The target is the flagellar protein FliJ from Eubacteriales: MIRFNYRLQPLLNVKRQMEDMAKNDLAKKIIKLQEEQEKFNDVVNRKENCLDRIEEESARGVSVGRLRQYNDYLYCINQKLQFQQKNVDIASQEVEICRDKLIECVKEKKILETLKDKKMQQYMEDMMRAEEKIVEEIVYSKFIASKEEVSS

Our starting binder is a 69-residue miniprotein: SEEEIEELKEEAEELNRKIIEFAKKVFDSDDPEVEKELGKLLDELNKLLNKIEELKAEAKEEEEEEEEE

Here is the predicted structure of the unmutated complex.
Amino acid sequence: MIRFNYRLQPLLNVKRQMEDMAKNDLAKKIIKLQEEQEKFNDVVNRKENCLDRIEEESARGVSVGRLRQYNDYLYCINQKLQFQQKNVDIASQEVEICRDKLIECVKEKKILETLKDKKMQQYMEDMMRAEEKIVEEIVYSKFIASKEEVSS
Amino acid sequence: SEEEIEELKEEAEELNRKIIEFAKKVFDSDDPEVEKELGKLLDELNKLLNKIEELKAEAKEEEEEEEEE
């Protein structure tokens, strides 16, 4: 069997490597986005806990000093929420940039894969001609082996 | 470093654009000299990509060592 040799296989290999690298970059950015979302959710939980404690202590009578402490803490939490929202937005934008780069890599790879398929079709046509000769020899050999004397 | 990795990525992107242009010329003609030049560009790009992967592996090892402390 004659092996198929795609002369641009080294280029296709490089494009596959570039696609894999882009997939890995995207995966890292998605993980980073998830981490920033978790940090945001943690701050939301802290805000909710703070509001629940204010409600509980207000029902029992809370001092002015303690109420001021809660308000100061709530102000800090709101500032942290705004900061963390920006971090989530930045991470989301980085995911989209990496996704666009991956799409470009896939397109470049597909062009080379299509060309390889065309070259493979040409190779298969050549192999069909070679196999037809081999099959003809096998059939002929089997015909000769099974064909005994005609004059009998 | 991340700065070095980004610089190499930019070089690889520029080289990739040149390779795409050159691949179009190979597609339009069967000139052996054009195909040979494409091979040289591919070798250079492959070296850049391998160096990028090496630097990423080094950065990952450094990150893991810091977390263990």

The site is largely helical. The target offers greasy side chains, including Leu11, Val14, Met18, Met21 and Leu115, among polar ones such as Arg7, Lys15, Gln17 and Asp25. The binder meets them with two helices. Residues belong to the binder unless I assign them to the target.

Every structure here is computed, as is every verdict on binding; nothing is measured. We compare each variant with the working design, the best so far.

## Variant 1

In p.Ile19Thr + p.Ile20Lys + p.Leu49Met, predicted recognition of the target is poorer than in the starting design. Leu49 originally rests against target Gln17, Met18 and Met21, while the isoleucines graze the site. The variant has no reliable pose, so we can only suspect that making the first helix more polar costs something.

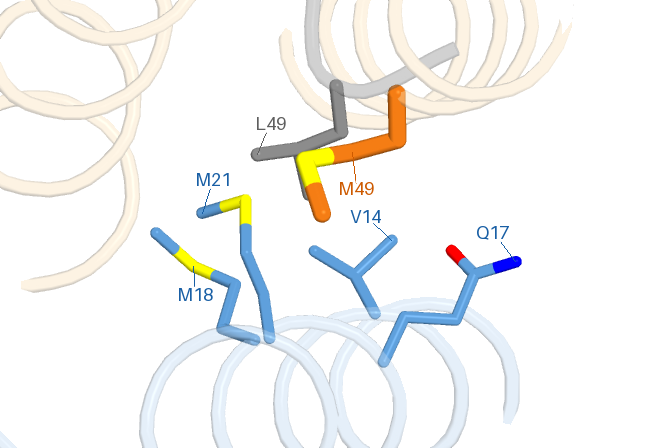
Here is p.Leu49Met beside target Val14, Gln17, Met18 and Met21, with the old side chain gray, the new one orange and the target blue. Each close-up shows one of several predicted models, with close polar atoms joined by dashes; some don't hold up in repeat predictions, and the text doesn't count them.

## Variant 2

With p.Ile19Lys + p.Asn46Glu + p.Glu53Leu in place, the binder is predicted to underperform the working design. Again the pose is uncertain. Ile19 sits at the edge of target Leu11, plausibly a poor place for a charge, though changing Asn46 near target Gln17, or Glu53 against target Met21, could also matter.

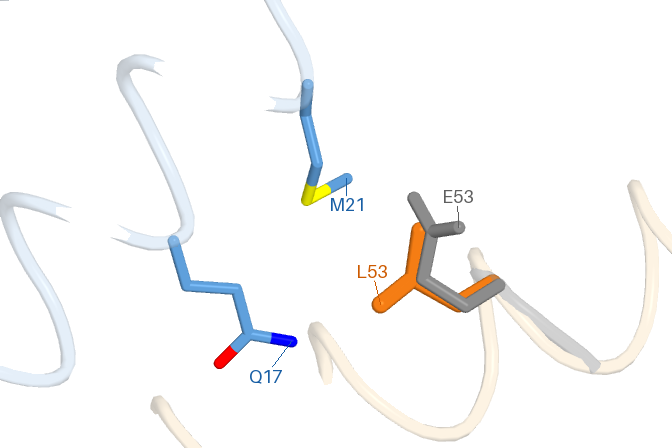
This shows p.Glu53Leu, overlaid on the earlier pose, with target Gln17 and Met21.

## Variant 3

For p.Asn46Gln, computed binding is stronger than that of the working design. On the second helix, Asn46 only brushes target Val14 and Gln17. Glutamine carries the same amide one carbon farther out and hydrogen-bonds to target Gln17, so reach is the likely explanation. We keep it.

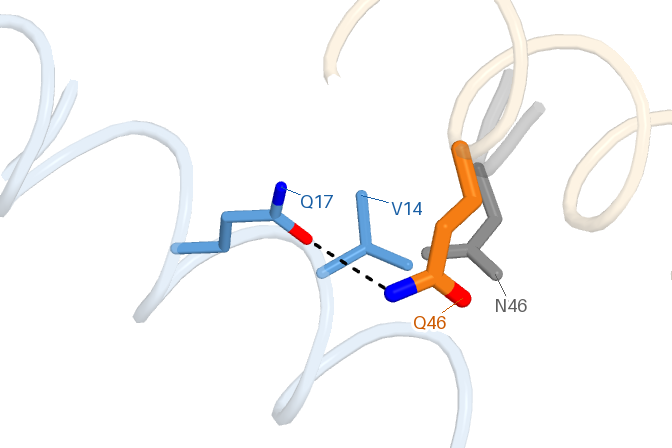
We see p.Asn46Gln with target Val14 and Gln17.

## Variant 4

In p.Ala23Met + p.Leu38Trp + p.Leu42Asp, predicted recognition is far poorer, with no dependable pose. Leu42 lies against target Pro10 and Leu11, where aspartate would probably bury a charge. The other mutations add bulk near target Leu11 and Leu8, so we cannot single out a cause.

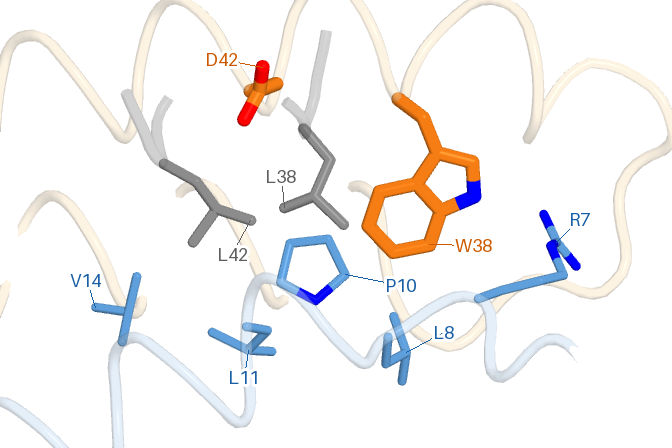
Overlaid on the earlier pose, p.Leu42Asp + p.Leu38Trp appears with target Leu8, Pro10 and Leu11.

## Variant 5

With p.Glu35Lys + p.Leu45Gly + p.Leu49Phe, the binder is expected to fall far short of the working design. No pose is convincing, but the chemistry suggests trouble. Lysine turns a salt bridge with target Arg7 into possible repulsion, glycine uncovers target Val14, and phenylalanine may crowd the target's methionines.

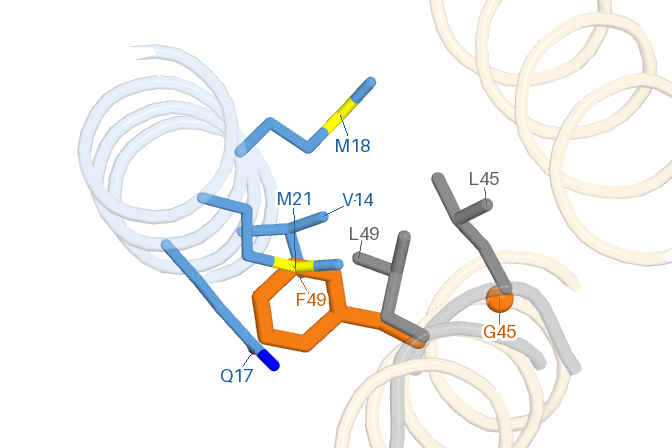
The overlay on the earlier pose shows p.Leu49Phe + p.Leu45Gly with target Val14, Met18 and Met21.

## Variant 6

For p.Glu35Met + p.Leu38His + p.Leu49Pro, computed binding is much weaker, and the placement is unresolved. Methionine cannot form the salt bridge to target Arg7, and histidine brings polarity near target Leu8. Proline, lacking a backbone NH, probably disrupts the second helix where it meets the target.

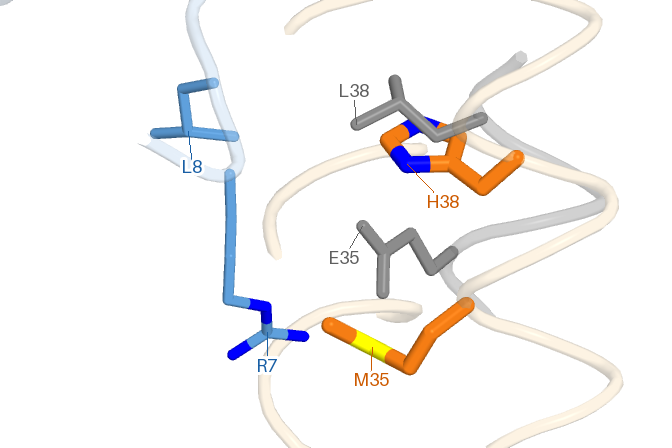
Here p.Glu35Met + p.Leu38His is laid onto the earlier pose beside target Arg7 and Leu8.

## Variant 7

In p.Lys9Gln + p.Ile20Met + p.Val26Tyr, predicted recognition improves. Two glancing contacts on the first helix fill out: Met20 lies along target Lys15 and Glu108, while Tyr26 covers target Arg7 and Leu8 and hydrogen-bonds to the arginine. Together these may outweigh the salt bridge to target Asp25 that disappears with Lys9. All three join the working design.

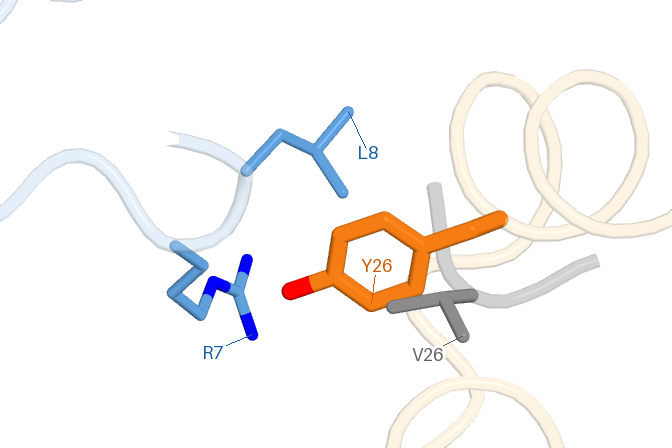
This is p.Val26Tyr with target Arg7 and Leu8.

## Variant 8

With p.Leu55Ala, the binder is predicted to roughly match the working design. Neither side chain makes lasting contact with the target, which probably explains the indifference. Elsewhere, Asn50 loses its hydrogen bond to target Gln17 without apparent cost. We stay with leucine.

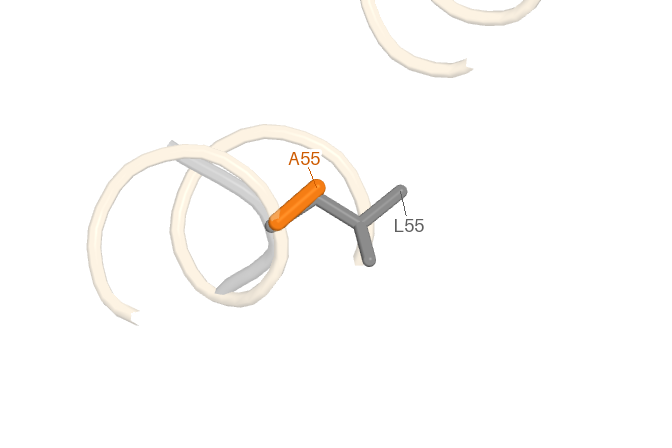
We see p.Leu55Ala, with no target residue close enough to draw.

## Variant 9

For p.Glu35Ser + p.Leu49Ile, computed binding is on par with the working design. Glu35, by now only skimming target Arg7, gives way to a serine that hydrogen-bonds to it. Isoleucine retains leucine's contacts with target Gln17, Met18 and Met21, suggesting that a similar aliphatic shape suffices. The Asn50 hydrogen bond again drops out, and we keep neither mutation.

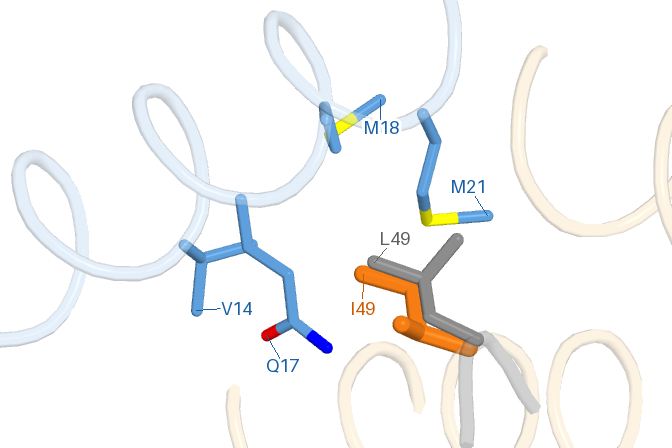
Here p.Leu49Ile faces target Gln17, Met18 and Met21.

## Variant 10

In p.Glu13Leu + p.Lys56Glu, predicted recognition is poorer. Glu13 forms a salt bridge with target Lys101, and leucine finds no steady partner there. Lys56 pairs with target Asp25, whereas glutamate puts two negative charges side by side. Lost charge pairing probably explains the result, though we cannot apportion it.

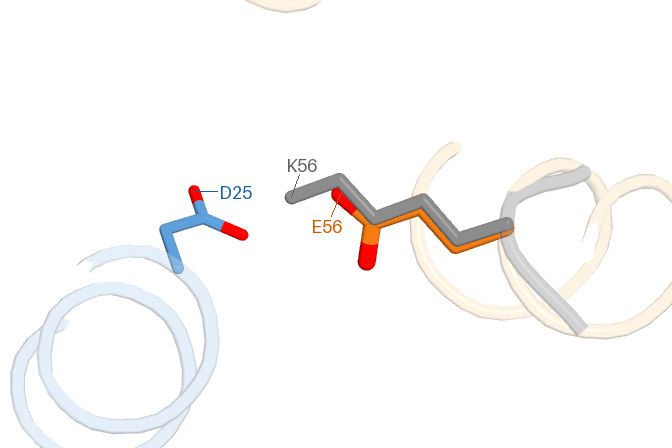
This shows p.Lys56Glu next to target Asp25.

## Variant 11

With p.Asn16Glu + p.Met20Tyr + p.Asn50Ser, the binder is predicted to do far worse, and has no trustworthy pose. Asn16 hydrogen-bonds to both target Lys15 and Glu108. An amide can donate and accept, but glutamate only accepts and may repel the target's acid. Tyrosine may also fit less well than flexible Met20, and serine may not reach target Gln17.

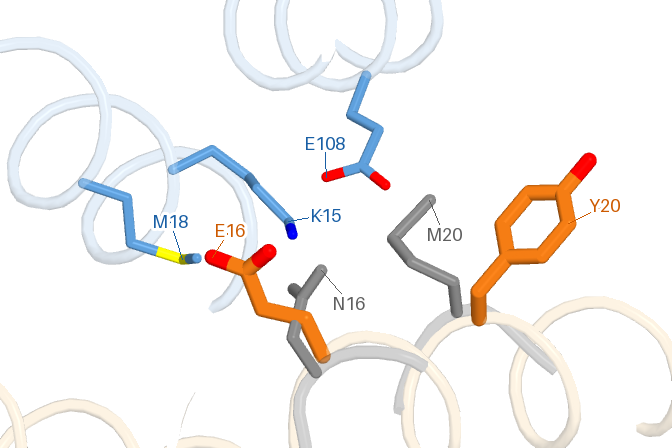
Overlaid on the earlier pose, p.Asn16Glu + p.Met20Tyr appears with target Lys15, Met18 and Glu108.

## Variant 12

For p.Ile19Val + p.Ala23Val + p.Gly39Ile, computed binding is stronger. Val19 eases away from target Leu11, while Val23 packs against that leucine and target Leu112, which alanine did not. Ile39 reaches target Leu8 from a previously idle position.

Nearby contacts shift too: Leu38 settles onto target Leu8, Tyr26 trades packing on target Arg7 for target Lys119, and Asp30 forms a salt bridge with that lysine. Fuller coverage of the target's leucines is a plausible reason for the gain, and we carry all three forward.

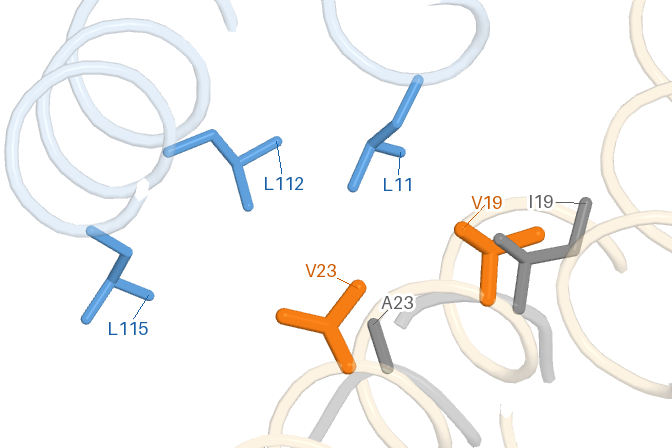
We see p.Ala23Val + p.Ile19Val with target Leu11, Leu112 and Leu115.

## Variant 13

In p.Arg17Ser + p.Lys24Gly + p.Phe27Ile, predicted recognition is about equal to that of the working design. Positions 17 and 24 have no steady partner before or after. Isoleucine, like phenylalanine, leans on target Leu115, so the ring seems dispensable. The working design stands.

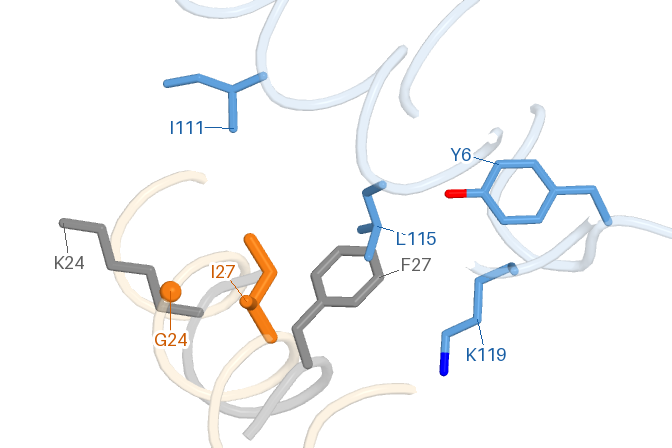
Here is p.Phe27Ile + p.Lys24Gly with target Ile111, Leu115 and Lys119.

## Variant 14

With p.Glu35Asn + p.Leu49Arg + p.Glu53Asn, the binder is expected to underperform badly, and its pose is uncertain. Arginine would bring charge onto target Met18 and Met21, a likely mismatch. The asparagines also replace glutamates that currently form a salt bridge with target Arg7 and a hydrogen bond with target Gln17.

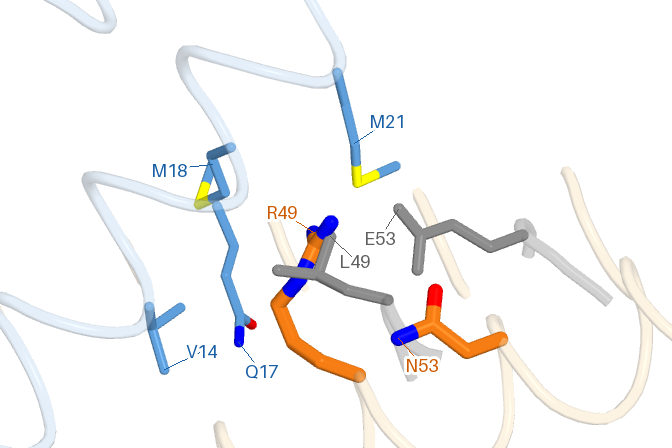
This shows p.Leu49Arg + p.Glu53Asn with target Gln17, Met18 and Met21.

## Variant 15

For p.Phe27Pro + p.Leu42Lys + p.Leu45Arg, computed binding is far weaker, with no credible pose. Leu42 and Leu45 together cover target Leu11 and Val14, where charged replacements would probably shed water without finding partners. Proline may also distort the first helix opposite target Leu115.

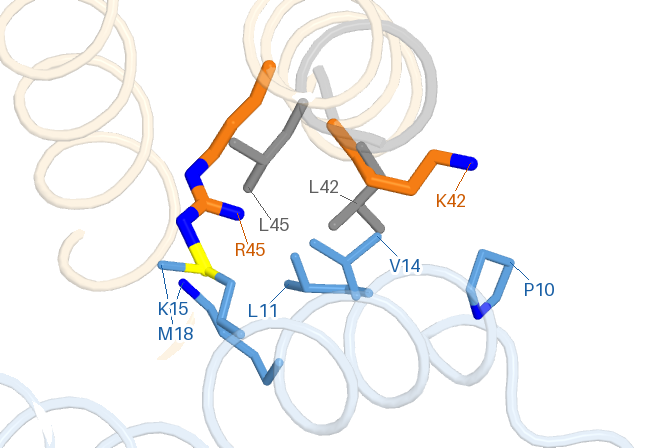
We see p.Leu42Lys + p.Leu45Arg with target Leu11, Val14 and Lys15.

## Variant 16

In p.Glu35Trp + p.Leu42Trp + p.Leu45Trp, predicted recognition is far poorer, and the binder cannot be placed reliably. The salt bridge to target Arg7 is forfeited. Tryptophan is hydrophobic, like the leucines it replaces, but may be too large for the space over target Leu11 and Val14.

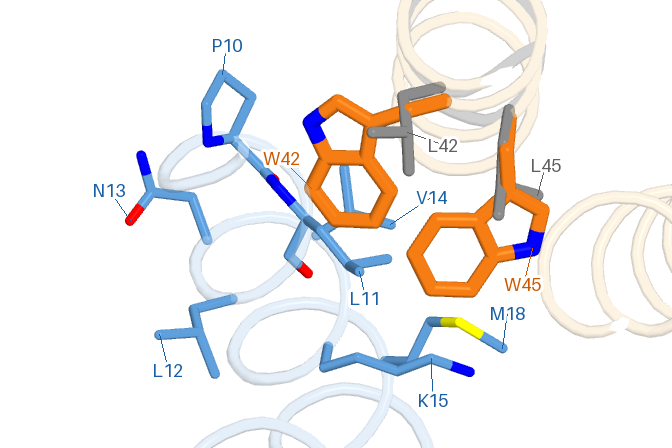
Laid onto the earlier pose, p.Leu42Trp + p.Leu45Trp appears with target Pro10, Leu11 and Val14.

## Variant 17

With p.Lys36Asp + p.Leu42Gly, the binder is predicted to outbind the working design. Lys36 has no steady partner, but aspartate forms a salt bridge with target Arg7. Glycine gives up most of leucine's contact with target Leu11 and Val14.

Around them, Val19 replaces Val23 on target Leu11, Glu35 gains target Leu8, and Ile39 gains target Arg7. Tyr26 stops packing on target Lys119, and Ile52 leaves target Met21. Perhaps the smaller residue lets the helices reseat, or perhaps the salt bridge simply pays for the lost leucine. We keep both mutations.

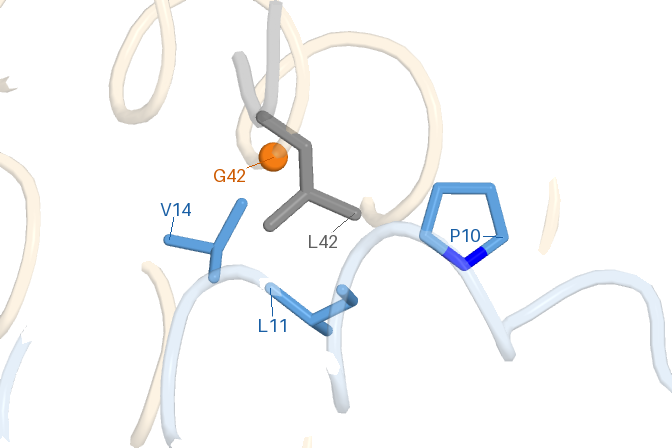
Here is p.Leu42Gly opposite target Pro10, Leu11 and Val14.

## Variant 18

For p.Leu15Val + p.Pro32Glu + p.Glu61Ala, computed binding is on par with the working design. Positions 15 and 61 remain off the interface, Glu32 just grazes target Arg7, and Leu45 picks up target Met18. These additions apparently amount to little, and we keep none of the mutations.

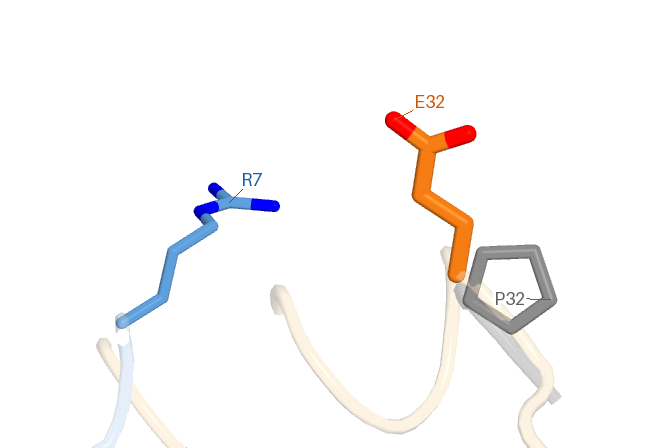
This shows p.Pro32Glu near target Arg7.

## What this target wants

The best design is variant 17, which inherits the mutations of variants 3, 7 and 12: SEEEIEELQEEAEELNRKVMEFVKKYFDSDDPEVEDELIKLGDELQKLLNKIEELKAEAKEEEEEEEEE

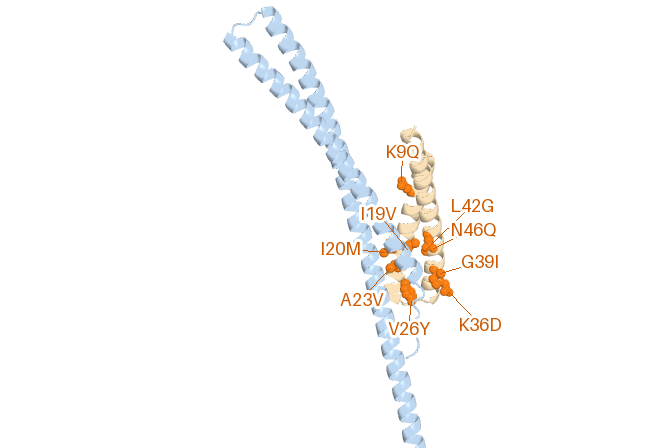
In the whole final complex, the target is pale blue, the binder pale orange, and side chains that differ from the start are orange spheres.

Its modelled interface is confident, and it is predicted to bind far better than the starting design. Most mutations arrive in groups, so the lessons about individual positions are inferences.

The predictions favor a hydrophobic core with carefully sized side chains. On the first helix, valines at 19 and 23 meet target Leu11 and Leu112, Met20 reaches target Glu108 and Ile111, and Tyr26 covers target Leu8 and Leu115. Position 27 accepts phenylalanine or isoleucine against that same Leu115. On the second helix, Leu38 and Ile39 cover the target's Arg7 to Leu11 stretch, Leu45 lies on target Val14, and leucine or isoleucine at 49 fits the target's methionines.

Around that core, they favor matched polar partners: Glu35 and Asp36 for target Arg7, Glu13 for target Lys101, Lys56 for target Asp25, and Asn16 for target Lys15 and Glu108. Gln46 is the only gain isolated to one mutation, although it ends up packing on target Val14 while Asn50 and Glu53 hydrogen-bond to target Gln17.

They disfavor charges at 19, 20, 42, 45 and 49, large rings at 42, 45 and 49, prolines in the contacting helices, and an acid facing target Asp25. Position 42 can shrink to glycine, at least alongside Asp36, so avoiding a poor fit there seems to matter more than filling the space.